Biochemist: The target is an antibiotic biosynthesis monooxygenase from Rhizorhabdus, possibly one domain of it: MVYVVAELSVRPGTEAEFEAVAAELMQEVRAREPEVQLYQFTKIRGRDGVYRVIERYASEAALEKHMAEPHLRAAMEKMGPLLAARPQLEKCDPVGVA

The starting design is a 64-residue minibinder: MSEEEKKRLRMMAAGLKFVRNLFEQGFLTRKKVAEYIEEMKKKKPELSPEAAEALKELEEALNQ

A model of the two together, with the target as the first chain:
């Protein structure tokens, strides 16, 4: 089991378009990738235009497969022009007793 | 150039930059990036200067 936390920042005024692409991506991941256990875009309260994507994968293999999916690439092509900064991603292990 | 064509060119550059970002942050293997580049090149796309630079930077990252 592996977690990923991503941070995405968007240009002012692009939030609605970004969130629409994010909703489509979440639907595709949930429909096509059963080994992705959690995949949720979230808004940081009080910080307009800053999002955290909270992700959990059953395995390293599931993460690697997801990162190569054509529907992820398509979403990123649409999101890229909306971003204010390069996305940052971190792999995280769970803390405590599993 | 139409607005739709301009949008397509920006999206292609953005896709290449995102693939490079994932590779550099350890989320894609060299093999997967190489496969993406080959699949993209088989389509013989017309590349804007921005997309051409993004592709060059991605190929250079693979050779590091």
């Amino acid at each position: 089991m592996v977690y990923v936390v991503a941070e995405l920042s968007v240009r002012p005024g692009t939030e609605a378009e970004f969130e629409a692409v994010a909703a489509e991506l979440m639907q595709e991941v949930r429909a096509r990738e059963p080994e992705v256990q959690l995949y949720q875009f979230t808004k940081i309260r009080g910080r307009d235009g800053v999002y955290r994507v909270i992700e959990r994968y059953a395995s390293e293999a599931a993460l690697e497969k997801h990162m190569a999916e054509p529907h992820l690439r398509a979403a990123m092509e649409k999101m890229g022009p909306l971003l204010a900064a390069r996305p940052q991603l971190e792999k995280c292990d769970p803390v405590g007793v599993a | 150039m139409s607005e739709e064509e301009k949008k397509r060119l920006r999206m292609m550059a953005a896709g290449l930059k995102f693939v490079r970002n994932l590779f550099e942050q350890g989320f894609l293997t060299r093999k997967k990036v190489a496969e993406y580049i080959e699949e993209m090149k088989k389509k013989k796309p017309e590349l804007s200067p921005e997309a051409a630079e993004a592709l060059k930077e991605l190929e250079e990252a693979l050779n590091q």

How does it sit?

Structural biologist: Its first helix lies along target Met76 to Gly80 and reaches Arg86. The following loop sets binder Phe27 between target Met67 and the Leu89 strand, while the second helix meets target Ala68 and Arg73. All structures and binding outcomes here are computed, not measured.

Biochemist: What do Glu24Arg and Lys32Glu do to the binder?

Structural biologist: The variant ranks far lower and cannot be placed reliably. Glu24 formed a salt bridge with target Arg86, which arginine would probably repel. Lys32 rested on target Ala68, and its share is unclear.

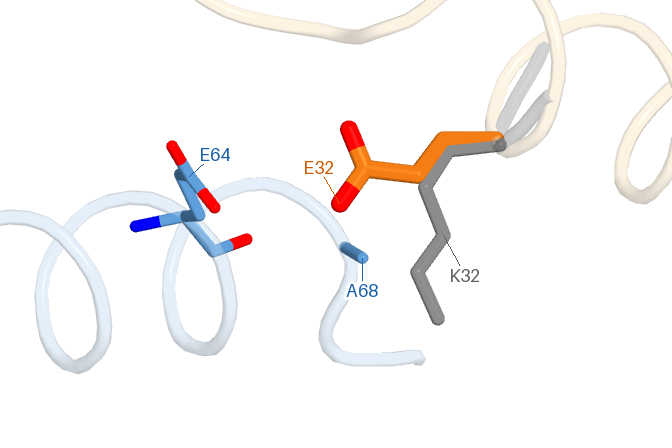
Lys32Glu overlaid on the earlier pose near target Glu64 and Ala68, with the old side chain gray, the new orange and the target blue. Dashes in these pictures mark polar contacts in a single prediction; the text goes by what most predictions agree on, which may be fewer bonds.

Biochemist: And Asn21His with Phe27Lys?

Structural biologist: A much poorer predicted binder, with an uncertain pose. Asn21 hydrogen-bonded to target Arg86 and the Pro87 backbone. Phe27 lay among target Val4, Leu63, Met67 and Leu89, where burying a charge is probably costly.

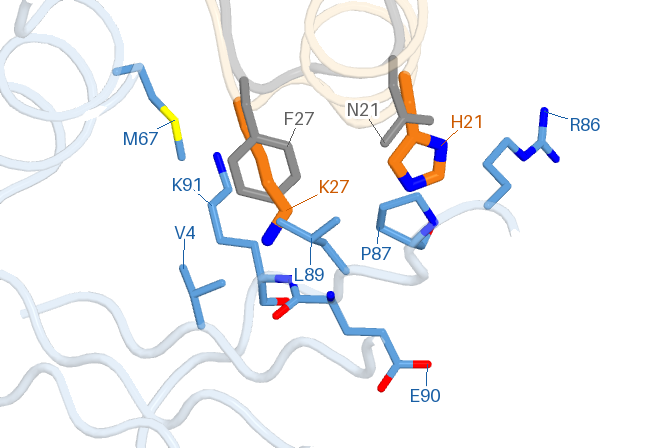
Phe27Lys and Asn21His near target Met67, Arg86 and Leu89.

Biochemist: Met11Phe and Gln25Leu?

Structural biologist: These rank lower. Phe11 keeps target Glu77 and Lys78 and adds Pro81. Leu25 touches target Leu89, but cannot make glutamine's hydrogen bonds to the Pro87 and Leu89 backbone, the likelier cost.

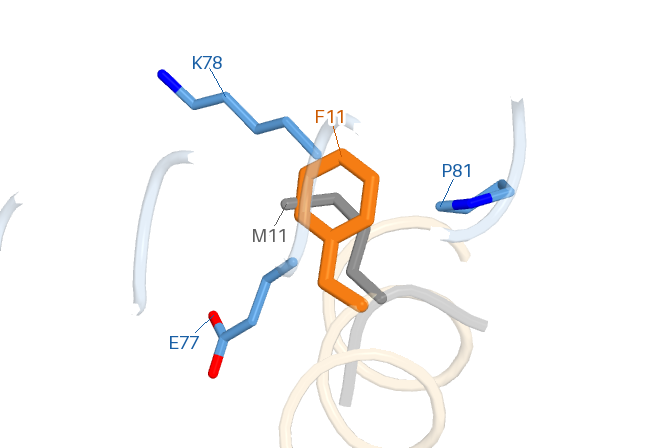
Met11Phe beside target Glu77, Lys78 and Pro81.

Biochemist: What about Gly15Met with Leu22His?

Structural biologist: The ranking falls steeply. Glycine only grazed target Glu77, whereas Met15 reaches Arg73, Met76 and Glu77. His22 keeps target Met67 and Leu89 and adds Met76, but a polar ring may suit those greasy neighbours badly.

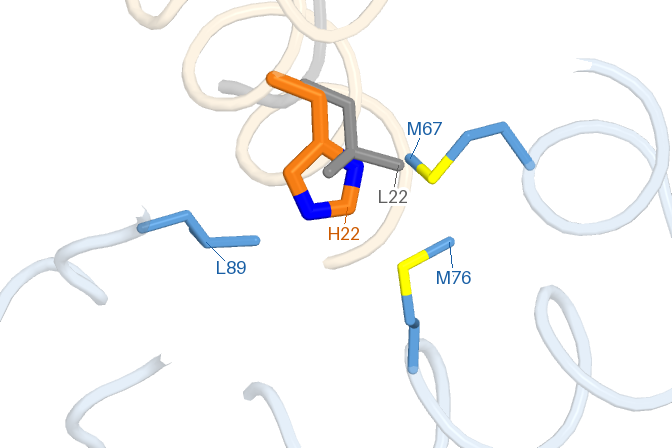
Leu22His among target Met67, Met76 and Leu89.

Biochemist: Phe18Asn and Phe27Tyr?

Structural biologist: Far lower, with no dependable placement. Asparagine gives up the ring that lay against target Met76, and tyrosine brings a hydroxyl to Phe27's largely nonpolar site. Either could hurt.

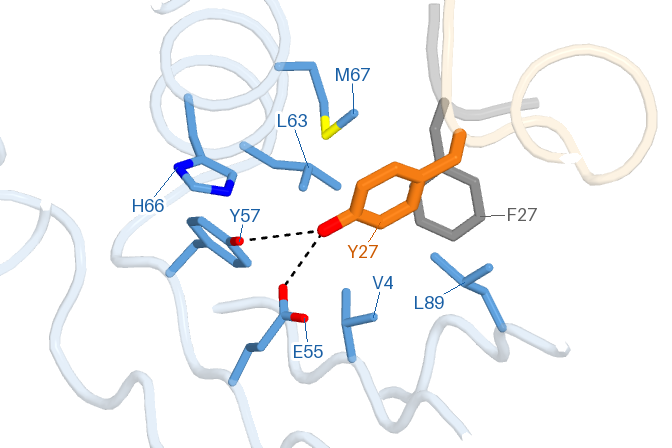
Phe27Tyr near target Val4, Leu63, Met67 and Leu89.

Biochemist: And Phe27Tyr paired with Gly15Arg?

Structural biologist: Again a much poorer predicted binder without a settled pose. Tyrosine is the shared suspect, but replacing glycine with a long, charged side chain near target Glu77 might also crowd the interface.

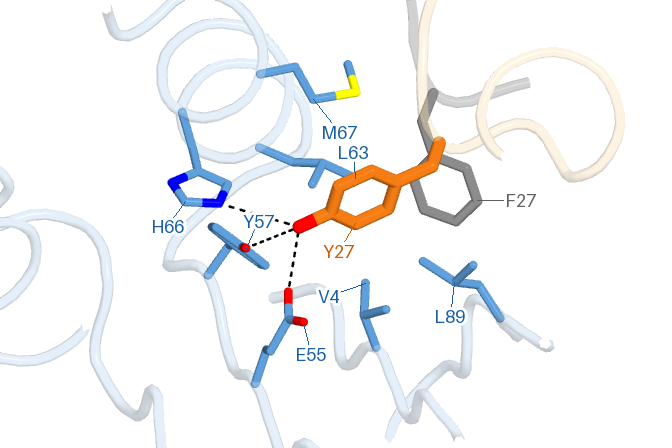
Phe27Tyr with target Glu55, Tyr57, His66 and Met67.

Biochemist: How do Phe18Arg and Lys32Gln fare?

Structural biologist: They rank far lower, and the pose is unreliable. Arginine puts a charge where phenylalanine met target Met76, plausibly a greater disturbance than glutamine replacing lysine beside target Ala68.

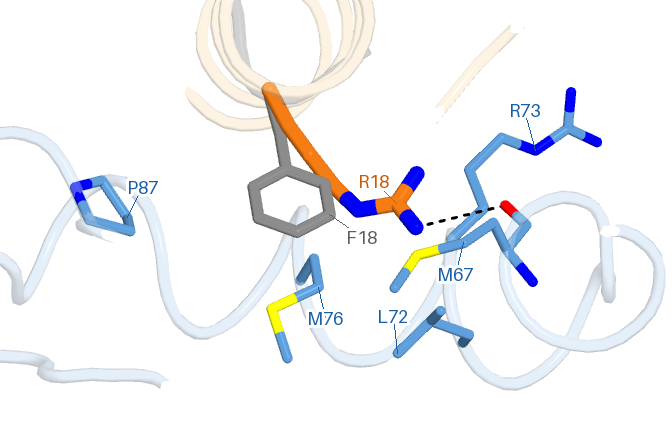
Phe18Arg near target Met67, Arg73 and Met76.

Biochemist: Phe18Tyr, Leu22Gly, Glu24Lys and Phe27Leu together?

Structural biologist: The variant drops far down the ranking, with no trustworthy pose. Glycine removes the side chain touching target Met67 and Leu89, lysine reverses the charge facing Arg86, and both phenylalanine contacts are altered. The effects cannot be separated.

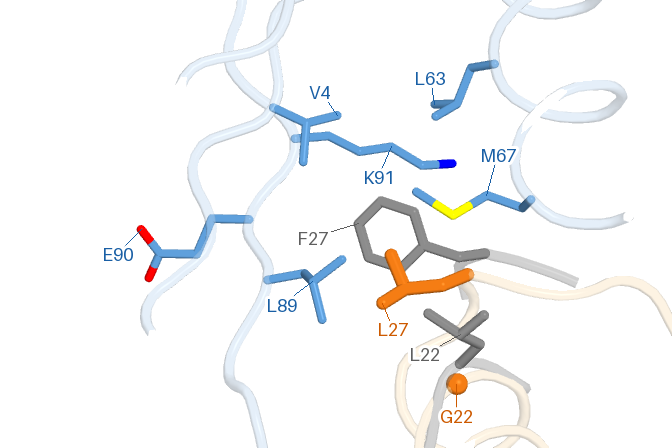
Phe27Leu and Leu22Gly overlaid on the earlier pose near target Met67 and Leu89.

Biochemist: Ala14Val with Lys32Leu?

Structural biologist: A far poorer predicted binder whose position is uncertain. Ala14 sat against target Gly80, where a branched side chain may not fit. Leucine's effect beside target Ala68 is unresolved.

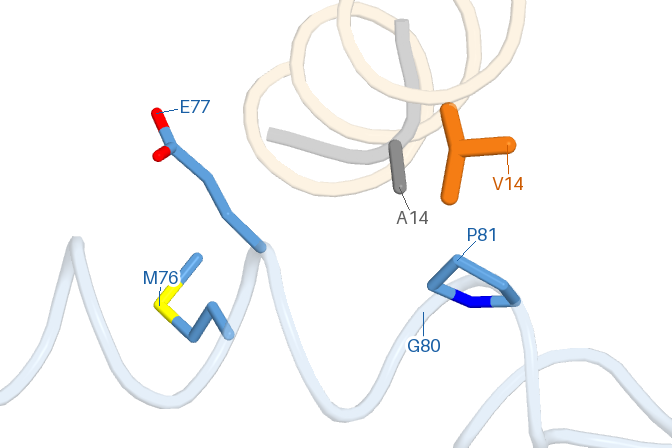
Ala14Val facing target Gly80 and Pro81.

Biochemist: Phe18Trp and Leu28Met?

Structural biologist: This ranks higher and becomes the current lead. Phenylalanine rested on target Met76, while tryptophan also reaches Leu8, Met79, Gly80, Leu83 and Pro87. Met28 trades target Met67 and Ala68 for Arg73. The larger ring filling a hydrophobic hollow is the likely gain, though neither change appears alone.

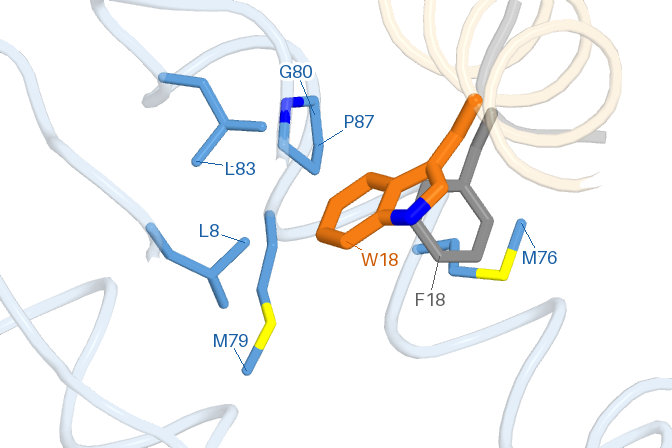
Phe18Trp among target Leu8, Met76, Met79 and Leu83.

Biochemist: On that lead, Ala14Leu, Asn21Leu, Glu24Arg and Gln25Asp?

Structural biologist: They rank far lower and leave the pose undetermined. Leu14 may crowd target Gly80 and Pro81. The other changes remove side chains that bonded to target Arg86 and the Pro87 and Leu89 backbone.

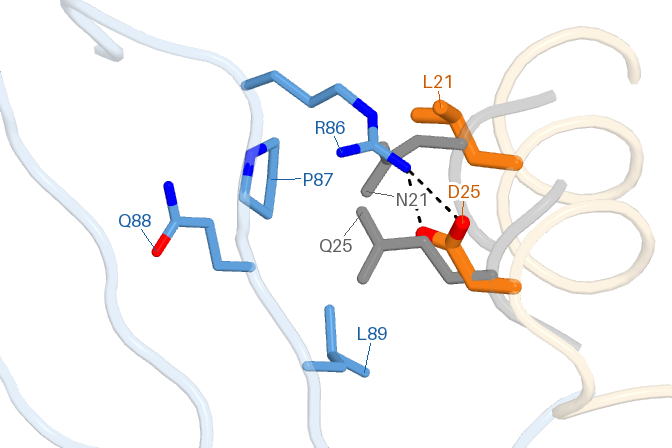
Asn21Leu and Gln25Asp along target Arg86 to Leu89.

Biochemist: Val19Tyr and Glu24Tyr?

Structural biologist: A poorer predicted binder. Valine only brushed target Arg73 and Met76, whereas Tyr19 rests on both and hydrogen-bonds to Arg73. However, target Arg86 loses its salt bridge to position 24 and its hydrogen bond to binder Asn21, which may outweigh that.

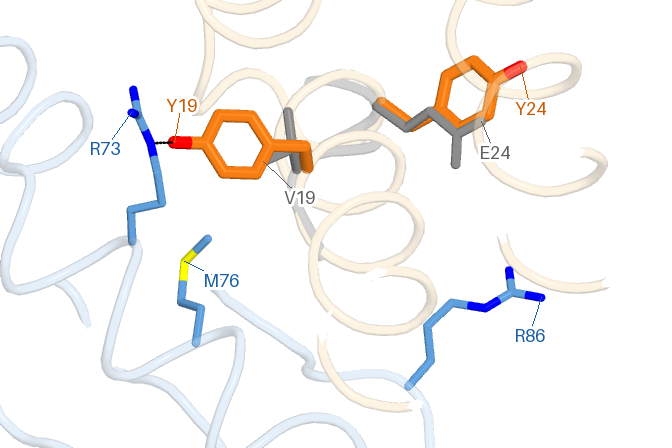
Val19Tyr and Glu24Tyr with target Arg73, Met76 and Arg86.

Biochemist: Trp18Met with Phe27Gly?

Structural biologist: The ranking drops sharply, and no placement is convincing. Both rings disappear, presumably underfilling the hollow by target Met76 and vacating the site by Leu89.

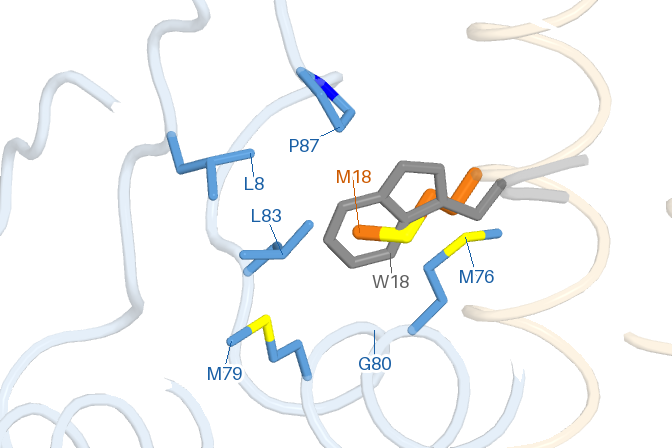
Trp18Met near target Leu8, Met76 and Leu83.

Biochemist: Met11Gln and Lys32Thr?

Structural biologist: A better predicted binder, so both carry forward. Gln11 adds target Pro81 to Glu77 and Lys78, and its amide may suit those charged neighbours. Thr32 settles against target Ala68, which lysine only skimmed in the previous lead. Binder Tyr36 also gains a hydrogen bond to target Glu77. Neither change can take sole credit.

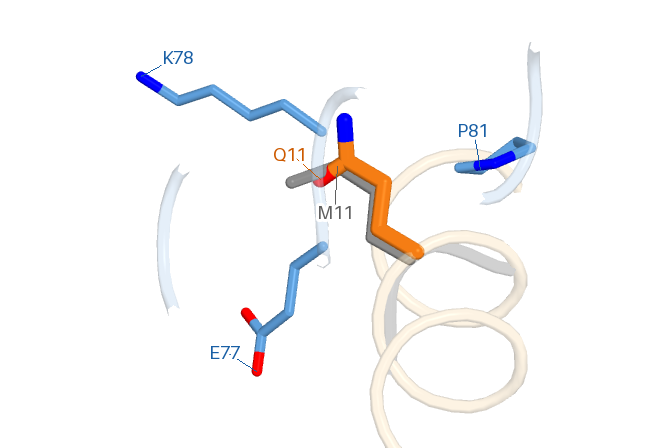
Gln11, from Met11Gln, beside target Glu77, Lys78 and Pro81.

Biochemist: Gln11Glu, Val19Glu, Gly26Asp and Tyr36Lys?

Structural biologist: Far below the current lead, although Glu19 forms a salt bridge with target Arg73. Glu11 loses target Pro81 and brings a like charge to Glu77. Asp26 loses glycine's backbone hydrogen bond to target Lys91. Lys36 swaps tyrosine's bond to target Glu77 for one to the Met67 backbone, and sits near Arg73, where repulsion is plausible.

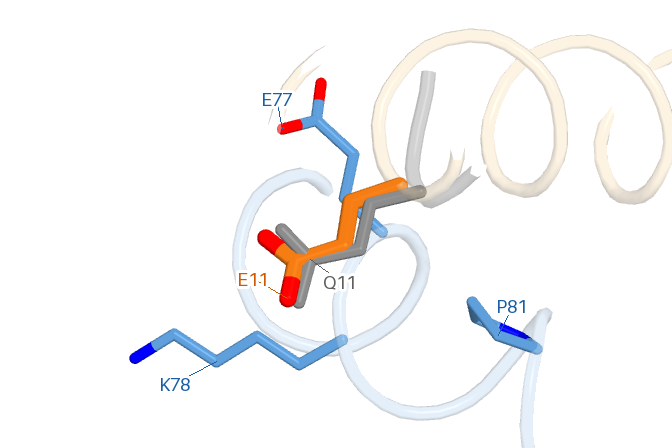
Gln11Glu near target Glu77, Lys78 and Pro81.

Biochemist: Met12Leu, Asn21Ala, Phe27Ile and Pro49Glu?

Structural biologist: This variant ranks higher and takes over as the current lead. Ile27 keeps target Met67 and Leu89 to Lys91 but loses Val4. Ala21 still touches target Arg86, without asparagine's bond to Pro87. Leu12 just grazes target Glu77, and Glu49 makes no lasting contact. Binder Thr29 gains a hydrogen bond to target Glu64, while those from Gly26 and Tyr36 go. These contacts don't clearly explain the gain.

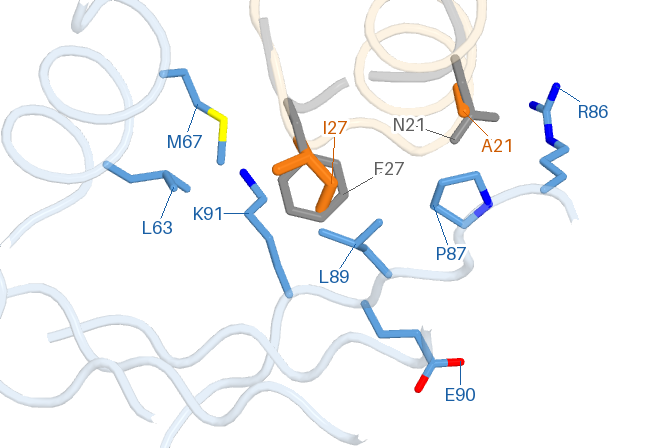
Phe27Ile and Asn21Ala near target Met67, Arg86 and Leu89.

Biochemist: Leu12Asn and Met28Asn?

Structural biologist: A much poorer predicted binder, in a shifted pose. Leu12 lightly touched target Glu77 and Met28 lay against Met67, but neither asparagine holds a contact. Losing hydrophobic side chains may unseat the loop or loosen the binder's fold.

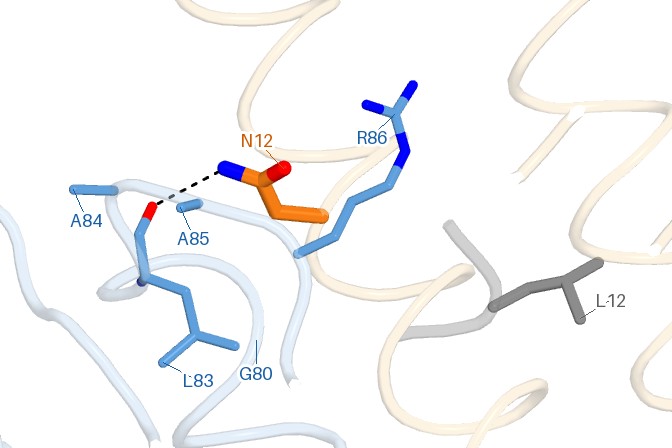
Leu12Asn near target Gly80, Leu83 and Arg86, with the old binder overlaid on the new pose.

Biochemist: Which design is best overall?

Structural biologist: The one carrying Met11Gln, Met12Leu, Phe18Trp, Asn21Ala, Phe27Ile, Leu28Met, Lys32Thr and Pro49Glu. It ranks far above the start, with a confidently predicted interface: MSEEEKKRLRQLAAGLKWVRALFEQGIMTRKTVAEYIEEMKKKKPELSEEAAEALKELEEALNQ

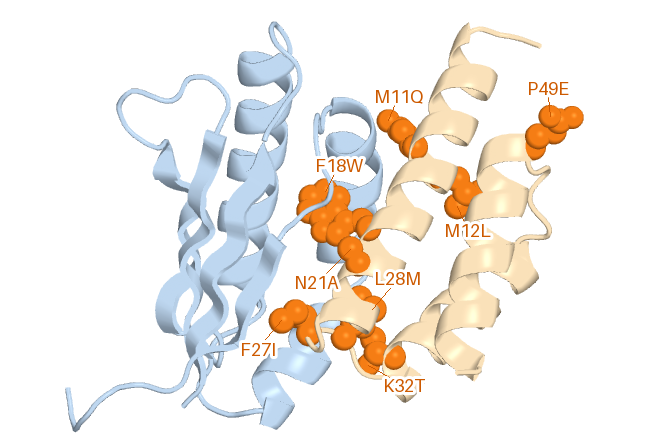
The final complex, with the target pale blue, the binder pale orange and side chains that differ from the start as orange spheres.

Biochemist: So what does this target want?

Structural biologist: The predictions favor a hydrophobic centre: binder Trp18 in the hollow by target Met76 and Leu83, with Leu22, Ile27 and Met28 covering the patch around target Met67 and Leu89. Around it, they favor binder Glu24 opposite target Arg86, Gln25 bonding to the target backbone, and Gln11 beside target Glu77 and Lys78. Small residues suit binder positions 14, 15 and 21. On the other flank, binder Thr29, Thr32, Tyr36 and Glu39 meet target Glu64, Ala68 and Arg73.

They disfavor polar or charged replacements at binder positions 18, 22, 27 and 28, bulk at 14 and 15, and losing the acid at 24. Since changes always come in groups, each preference is an inference.